# Substitutions in an antibody Fv against a winged helix-turn-helix protein

The target is a winged helix-turn-helix domain-containing protein from Bacteroidales.

Target sequence: MDKTTIGVNAGIVWRTIDSSGRAWKYEELKKETKLSDRDLNAAIGWLARENKIEFDSEMPDGEEVMHVEMNVYF

Starting Fv: VH: EVQLVQSGAEVKKPGASVKVSCKASGYDFAYYKMHWVRQAPGQGLEWIGYILPVVGKTTYRRKFQGRVTMTADTSTSTVYMELSSLRSEDTAVYYCARFGGHTGVKGMLAYWGQGTLVTVSS VL: DVQVTQSPSSLSASVGDRVTITCRSSQSLLYTTGKHVLSWYLHKPGKAPQLLIYEASTRASGVPDRFSGSGSGTDFTLTISSLQPEDFATYYCQQGLQNPWTFGQGTKVEIK

Predicted complex (target, then binder):
């Protein structure tokens, strides 16, 4: 795994979320992107570092969901 | 079978508020953004904004900032749009609408409510 | 904001005519998938808008093949190859690449 692979996977993950019009649970996103846990978490970390992904708790049960807000600046 | 069913027509005075509901069925309601679009008489379609029900996050078109409030009740699968400080130019049919594509397909609205006529008359 | 502008504002046509409507965007609508985020809707009074075309050229499910979309970058076209009685309506293009999502001003297709 290198920086190029992480960056490419971050693009895949971001586009999956951005185009979908929805919020995602981790396991759903893993199934959809077909990425391994290692690759997916590295990509999510890249997006988090670049402030391109949001993490929130599902109401009321508190399960984490990932979503992207308006992202016209990327 | 995605269905979006909206509340009935409203007649309001200038300065009042209106709250339109949109009840969803046939999909995992909380996780999909719900959009609102309106059409004033003789005018085109105008996007208002959206809400992401699972977290209550909203985005509003700038002209509606401060006058529109969207909320969601996940227990009833219902989104509400409230527009305050009504003016005659807010007379329009208001639609809720949902994204209708597969992953990788962005920016289209395939599922629409039947519309709610809001009339603001002095 | 991304502006989308339709031409013409209205037109009169007869059943069987070929109708062409154009939509021009103030910015490119190209997305990272290589597709353009431009949709076309049909709207009749008293009815909800109906999605016809998305990604500039892909027909929505159940839409007759007389409707076709084309174009790239900033210039897009909706074509109705042989106008039918149910096609008299107002047509809107819409960009969904950037918030705010914006619609063209509409093209009313009327019976001649």
């Amino acid at each position: 795994m290198d920086k190029t692979t992480i960056g490419v996977n971050a693009g895949i993950v971001w586009r999956t979320i951005d185009s979908s019009g929805r919020a995602w649970k981790y396991e759903e996103l893993k199934k959809e992107t077909k990425l391994s846990d290692r690759d997916l978490n590295a990509a999510i970390g890249w997006l988090a570092r670049e402030n391109k992904i949001e993490f929130d708790s599902e109401m009321p049960d508190g399960e984490e969901v990932m979503h992207v807000e308006m992202n016209v600046y990327f | 079978e995605v269905q979006l069913v909206q509340s009935g027509a409203e007649v309001k005075k200038p300065g009042a508020s209106v709250k339109v509901s949109c009840k969803a069925s046939g999909y995992d309601f909380a996780y999909y953004k719900m959009h609102w679009v309106r059409q004033a008489p003789g005018q085109g379609l105008e996007w208002i904004g959206y809400i992401l029900p699972v977290v209550g996050k909203t985005t509003y078109r700038r002209k509606f900032q401060g006058r529109v409030t969207m909320t969601a009740d996940t227990s009833t699968s219902t989104v509400y749009m409230e527009l305050s400080s009504l003016r005659s130019e807010d007379t329009a049919v208001y639609y809720c609408a949902r994204f209708g594509g597969h992953t990788g397909v962005k920016g289209m609205l395939a599922y629409w409510g039947q519309g709610t006529l809001v009339t603001v008359s002095s | 904001d991304v502006q989308v502008t339709q031409s013409p504002s209205s037109l009169s046509a007869s059943v069987g005519d070929r109708v062409t409507i154009t939509c021009r965007s103030s910015q490119s609508l190209l997305y990272t998938t290589g597709k353009h985020v431009l949709s076309w809707y049909l709207h009749k009074p008293g009815k909800a808008p109906q999605l016809l075309i998305y990604e500039a050229s892909t027909r929505a499910s159940g839409v007759p093949d007389r409707f076709s979309g084309s174009g790239s970058g900033t210039d897009f076209t909706l074509t109705i190859s042989s106008l039918q009685p149910e096609d008299f309506a107002t047509y809107y293009c819409q960009q969904g690449l950037q918030n705010p999502w914006t619609f063209g001003q509409g093209t009313k297709v009327e019976i001649k």

Numbering runs sequentially along each chain. Antibody residues carry H: (heavy) or L: (light), and target residues have no prefix.

The site includes a helix spanning W14 to S20, the following loop from G21 to K25, strand residues D56, V65 and H67, and a loop from V68 to Y73.

All structures here, and all verdicts on whether binding strengthens, weakens or holds, are computed rather than measured. Each step modifies the parent sequence, the best design so far, and only a predicted improvement replaces it.

## Step 1: H:V54Y + H:K57R

This CDR-H2 variant is predicted to bind much more weakly. The tyrosine extends the valine's E58 contact to S57, V65 and the E63 backbone, while the arginine keeps the E69 salt bridge and adds others to E54 and D56. These richer contacts do not explain the loss.

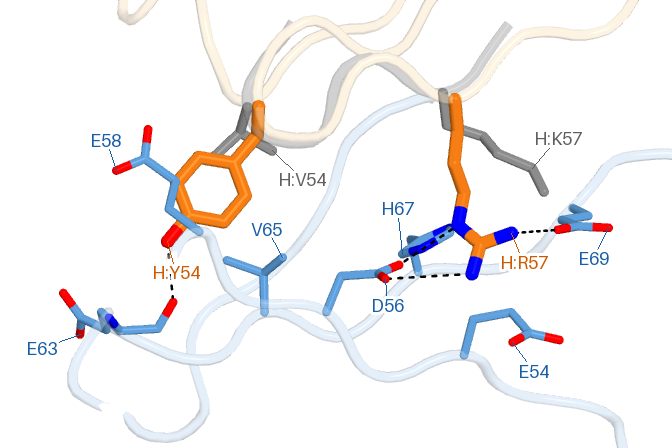
H:V54Y + H:K57R near D56, E58 and E69, with old side chains gray, new ones orange and target residues blue. The close-ups each come from a single predicted structure, whose polar contacts are dashed; only those that persist from model to model count as bonds in the text.

## Step 2: H:V105L + H:K106N

Predicted affinity is lower with these CDR-H3 substitutions. Valine and leucine both merely graze S19. Neutral asparagine stays against S19 but cannot replace the lysine's salt bridge to D18, a likely cost, and H:G104 loses its hydrogen bond to S19.

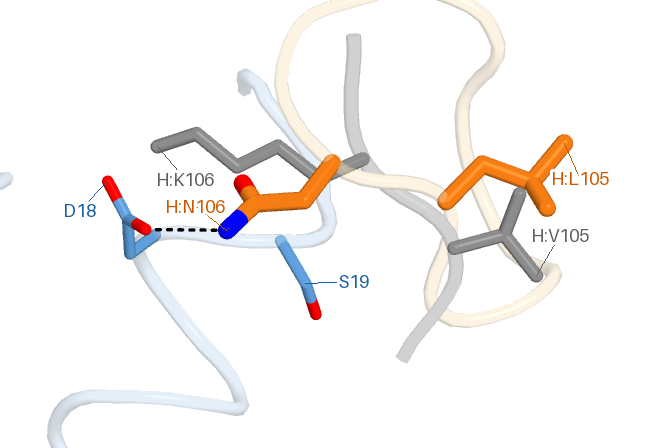
H:V105L + H:K106N beside D18 and S19.

## Step 3: L:Q98K + L:N99T

With this CDR-L3 pair, the Fv is predicted to bind more tightly and becomes the parent sequence. The lysine lies against Y73, where glutamine had no lasting contact. The threonine preserves packing on M70 and adds hydrogen bonds to N71. Either substitution may improve the hold on this loop.

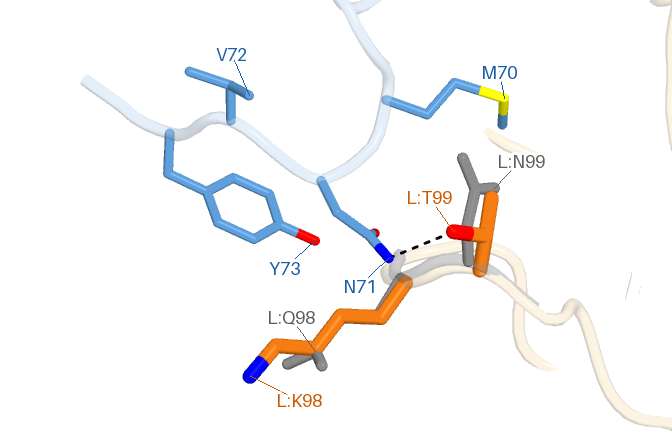
L:Q98K + L:N99T with M70, N71 and Y73.

## Step 4: H:V105L + H:K106Q

Predicted affinity is far lower. Leucine now meets S19, and glutamine hydrogen-bonds to the D18 backbone, but the salt bridge disappears, as does the bond from H:T103 to E32. Added neutral contacts apparently cannot replace the charge pair, although H:V105L, shared with step 2, could also be responsible.

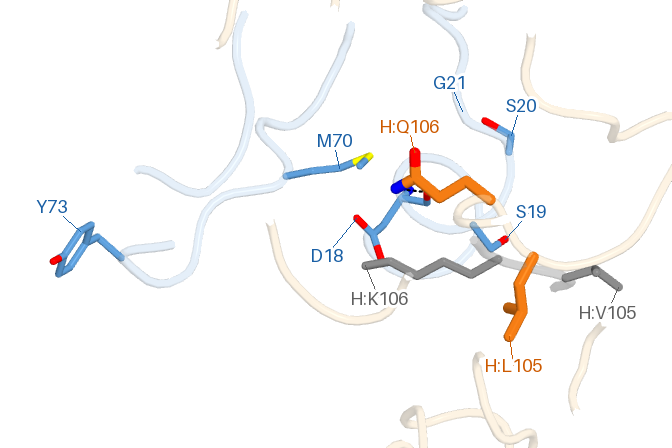
H:V105L + H:K106Q near D18, S19, G21 and M70.

## Step 5: H:T103A + L:L97K

Predicted affinity is essentially unchanged, so the parent sequence stays. Alanine still touches T16 and E32 without the threonine's hydrogen bond, suggesting that bond is dispensable. L:97 bonds to Y73 through its backbone, which lysine supplies just as leucine does.

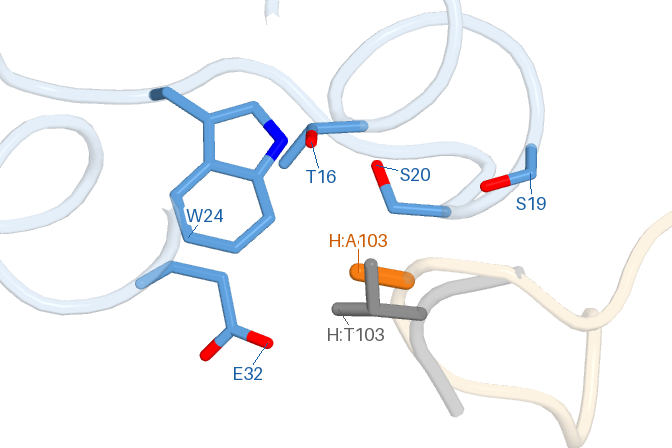
H:T103A beside T16 and E32.

## Step 6: H:Y31F + H:Y50N

This variant is predicted to bind about as well as the parent sequence. Phenylalanine gives up the hydroxyl's bond to E58, but keeps the backbone bond to A23 and contact with K25 and V65, and reaches M59. Asparagine largely withdraws from M70, which H:T59 now touches.

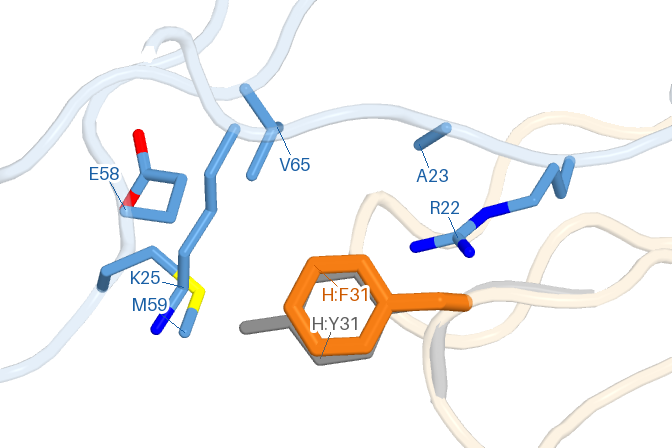
H:Y31F among A23, K25, E58, M59 and V65.

## Step 7: H:Y50T + L:T32P

Predicted affinity is higher, and both substitutions are carried forward. The smaller H:T50 still meets M70, joined by H:T59. Proline rests against R15 without the former hydrogen bond. It may stiffen CDR-L1 helpfully, but the contacts neither explain the gain nor assign it to one substitution.

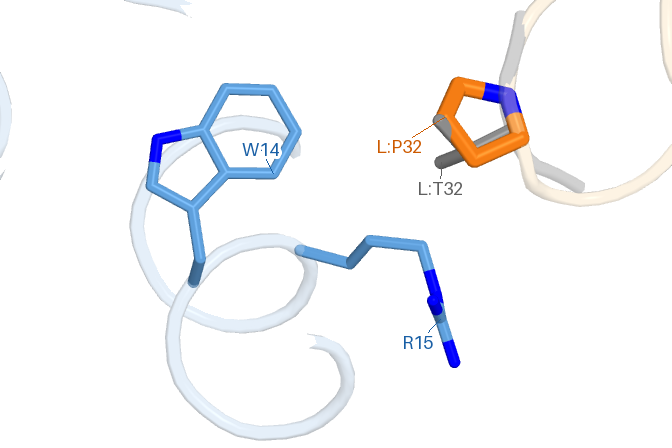
L:T32P next to W14 and R15.

## Step 8: H:Y31F + H:L52I

The pair leaves predicted binding about level. Phenylalanine again trades the E58 hydrogen bond for contact with M59, so this hydroxyl looks optional. Isoleucine retains the leucine's contact with H67 but not with A23.

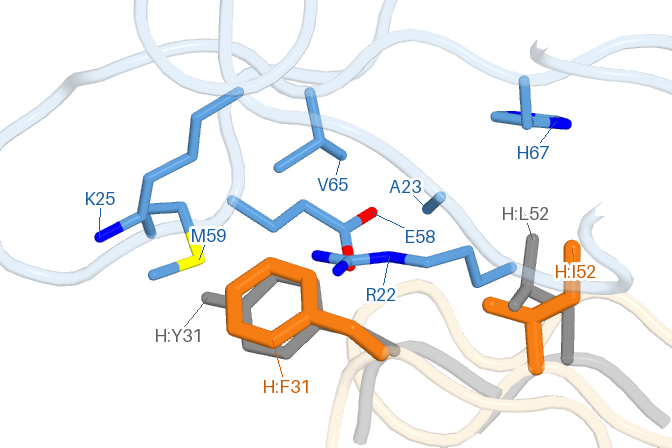
H:Y31F + H:L52I around A23, M59 and H67.

## Step 9: H:Y31R + H:G104N

Here the Fv is predicted to bind more weakly. Arginine gains a salt bridge to E28, but leaves V65 and brings positive charge near R22 and K25. Asparagine bonds to R15 in place of the glycine's backbone bond to S19. Repulsion or a reshaped CDR-H3 could each contribute.

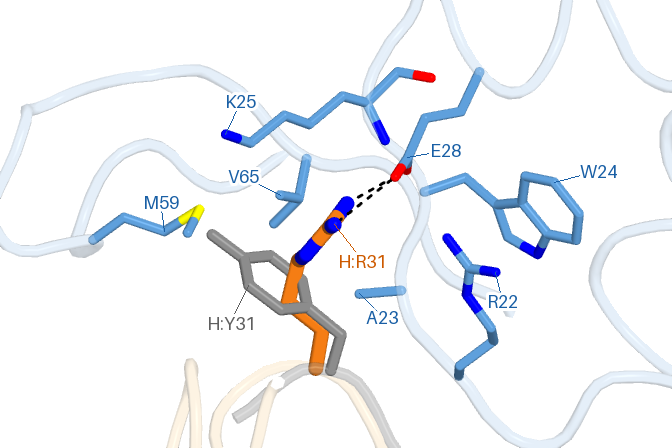
H:Y31R near R22, K25 and E28.

## Step 10: H:K33S + L:L97F

Predicted affinity is lower. Serine keeps the backbone bond to G21 but no longer reaches M70 or V68, and H:T59 and L:W101 also lose M70. Phenylalanine adds contact with Y73, so the thinner packing around M70 seems the likelier cause.

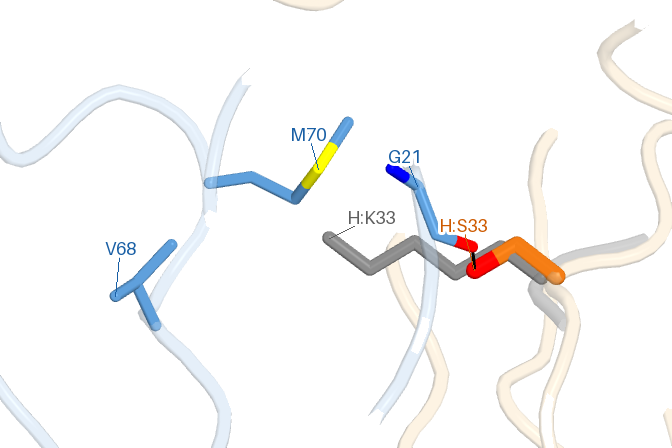
H:K33S with G21, V68 and M70.

## Step 11: H:T59R + L:Y31F

This combination is predicted to bind far more weakly. Arginine touches M70 as threonine did, though H:K33 loses that contact. Phenylalanine stays against W14 and S19 but cannot hydrogen-bond to D18. That points to the light-chain tyrosine's hydroxyl, without ruling out the arginine.

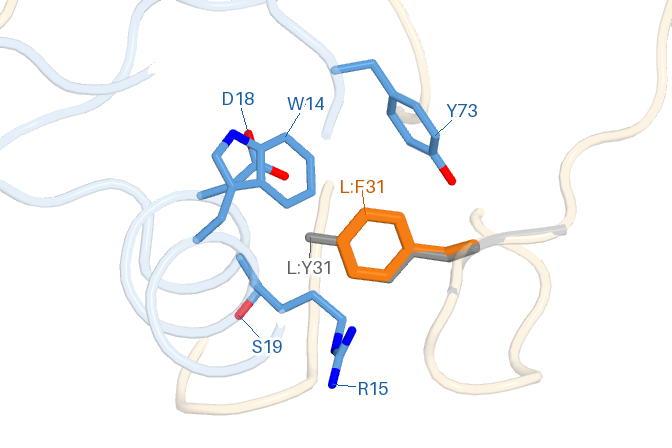
L:Y31F beside W14, D18 and S19.

## Step 12: L:K98S + L:T99L

Weaker binding is predicted for this pair. The short serine scarcely reaches Y73, and leucine keeps M70 but loses the hydrogen bonds to N71. These are the contacts gained in step 3, which supports their value.

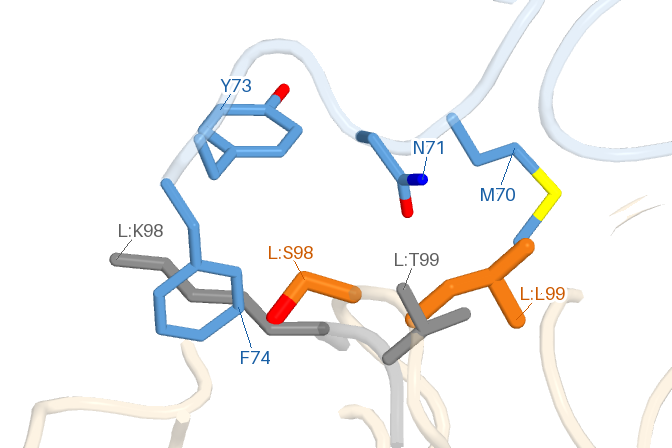
L:K98S + L:T99L near M70, N71 and Y73.

## Step 13: H:F99V + H:H102L

This CDR-H3 variant is predicted to bind more tightly and becomes the parent sequence. Phenylalanine pressed against S19 and S20, whereas valine only brushes S20 and G21. Leucine skims S19 and S20, where histidine made no stable contact. Such slight contacts leave the improvement unexplained.

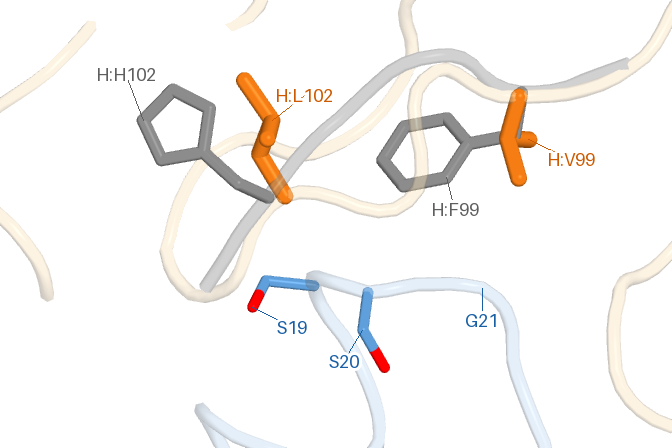
H:F99V + H:H102L by S19, S20 and G21.

## Step 14: H:Y31I + L:Y31W

Replacing both tyrosines lowers predicted affinity. Isoleucine keeps A23 and M59 but loses K25 and V65. The bulkier tryptophan lies against R15, abandoning W14 and the hydrogen bonds to D18 and S19. Either loss could account for the result.

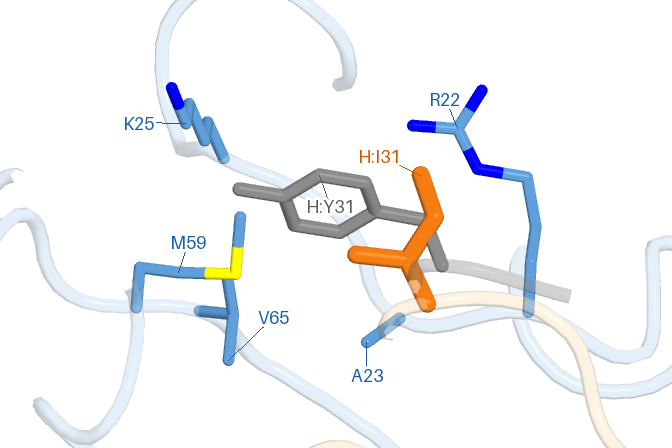
H:Y31I among A23, K25, M59 and V65.

## Step 15: H:V54I + L:P32L

Predicted affinity holds steady. Isoleucine contacts E58 and V65 rather than M59, while leucine extends beyond R15 to W14 and F74. The bonds from L:T99 also rearrange. The extra hydrophobic bulk brings no apparent net benefit and is not kept.

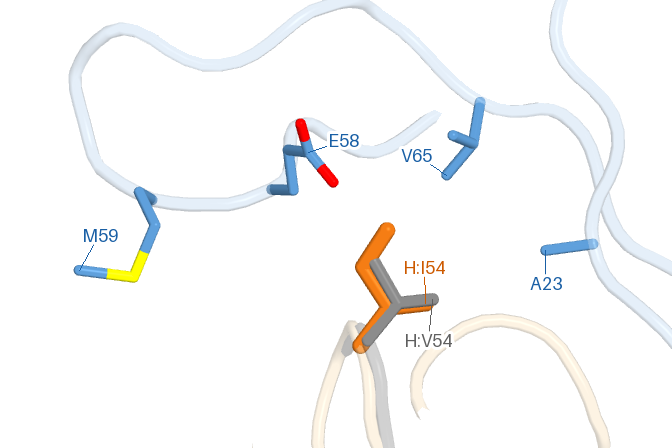
H:V54I near E58, M59 and V65.

## Step 16: H:K106I + L:P32R

The variant is predicted to bind much more weakly. Its position on the target cannot be modelled reliably, so the new contacts are unknown. Isoleucine cannot form the D18 salt bridge, and arginine might repel R15, against which the proline rested.

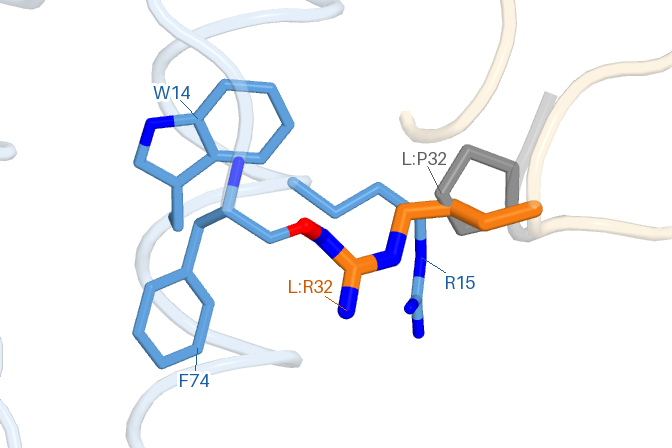
L:P32R with W14, R15 and F74.

## Step 17: H:T50S + L:Y31L

Predicted affinity falls sharply. Serine has only marginal contact with M70, and leucine keeps none of the tyrosine's interactions with W14, D18 and S19. L:T99 also loosens from N71. Together with steps 11 and 14, this implicates L:Y31, though it is never replaced alone.

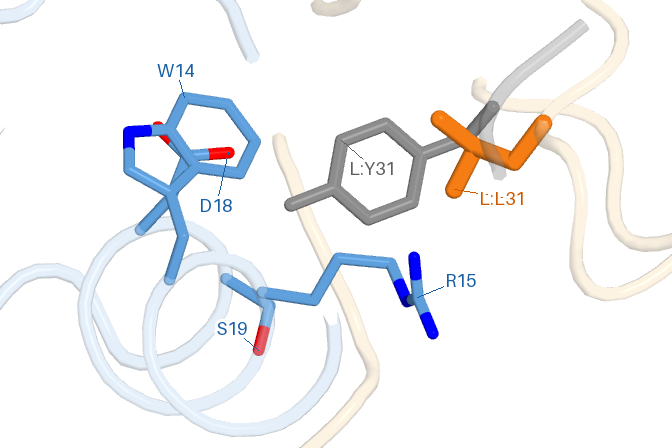
L:Y31L beside W14, D18 and S19.

## Step 18: H:K33Y + L:L97I

Binding is predicted to stay about the same, and the parent sequence stands. Tyrosine loses the lysine's bond to V68 but, unlike serine in step 10, still packs against G21 and M70. Reach may therefore matter more than charge here. Isoleucine preserves the backbone bond to Y73.

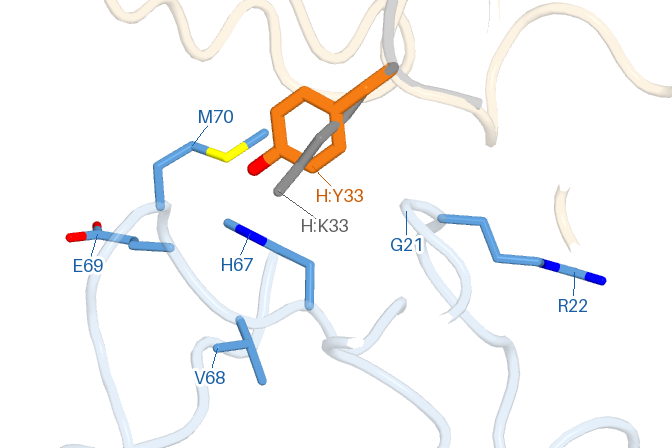
H:K33Y with G21, V68 and M70.

## The resulting Fv

The best design comes from step 13 and carries H:Y50T + H:F99V + H:H102L + L:T32P + L:Q98K + L:N99T. It is predicted to bind far more tightly than the starting Fv, with a confidently modelled interface.

Final Fv: VH: EVQLVQSGAEVKKPGASVKVSCKASGYDFAYYKMHWVRQAPGQGLEWIGTILPVVGKTTYRRKFQGRVTMTADTSTSTVYMELSSLRSEDTAVYYCARVGGLTGVKGMLAYWGQGTLVTVSS VL: DVQVTQSPSSLSASVGDRVTITCRSSQSLLYPTGKHVLSWYLHKPGKAPQLLIYEASTRASGVPDRFSGSGSGTDFTLTISSLQPEDFATYYCQQGLKTPWTFGQGTKVEIK

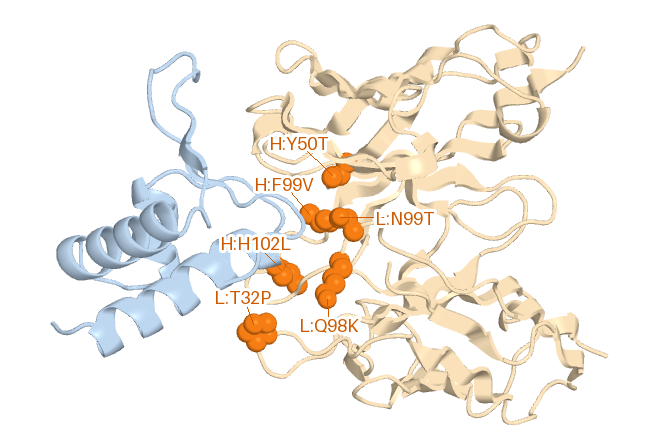
The final complex, with the target pale blue, the Fv pale orange and substituted side chains as orange spheres.

## What this target wants from a binder

Because the substitutions come in pairs, preferences at single positions are inferences. At the helix, the predictions favor partners for the D18 carboxylate: a positive lysine at H:106 and a tyrosine at L:31, whose ring also meets W14 and S19. Nearby, they favor the aliphatic pair H:V99 and H:L102.

Along the M70 to Y73 stretch, they favor a long side chain such as lysine at L:98 and a small hydrogen-bonding threonine at L:99. H:33 appears to need enough length to reach M70. Threonine at H:50, also against M70, is favored together with proline at L:32, against R15. An aromatic ring at H:31 suits the surface around A23, K25 and V65, with or without a hydroxyl.

The predictions argue against neutralizing H:106, replacing L:Y31, shortening H:33 to serine, or adding positive charge beside R15, R22 or K25. They also disfavor H:V54Y + H:K57R, a reminder that more contacts need not mean higher predicted affinity.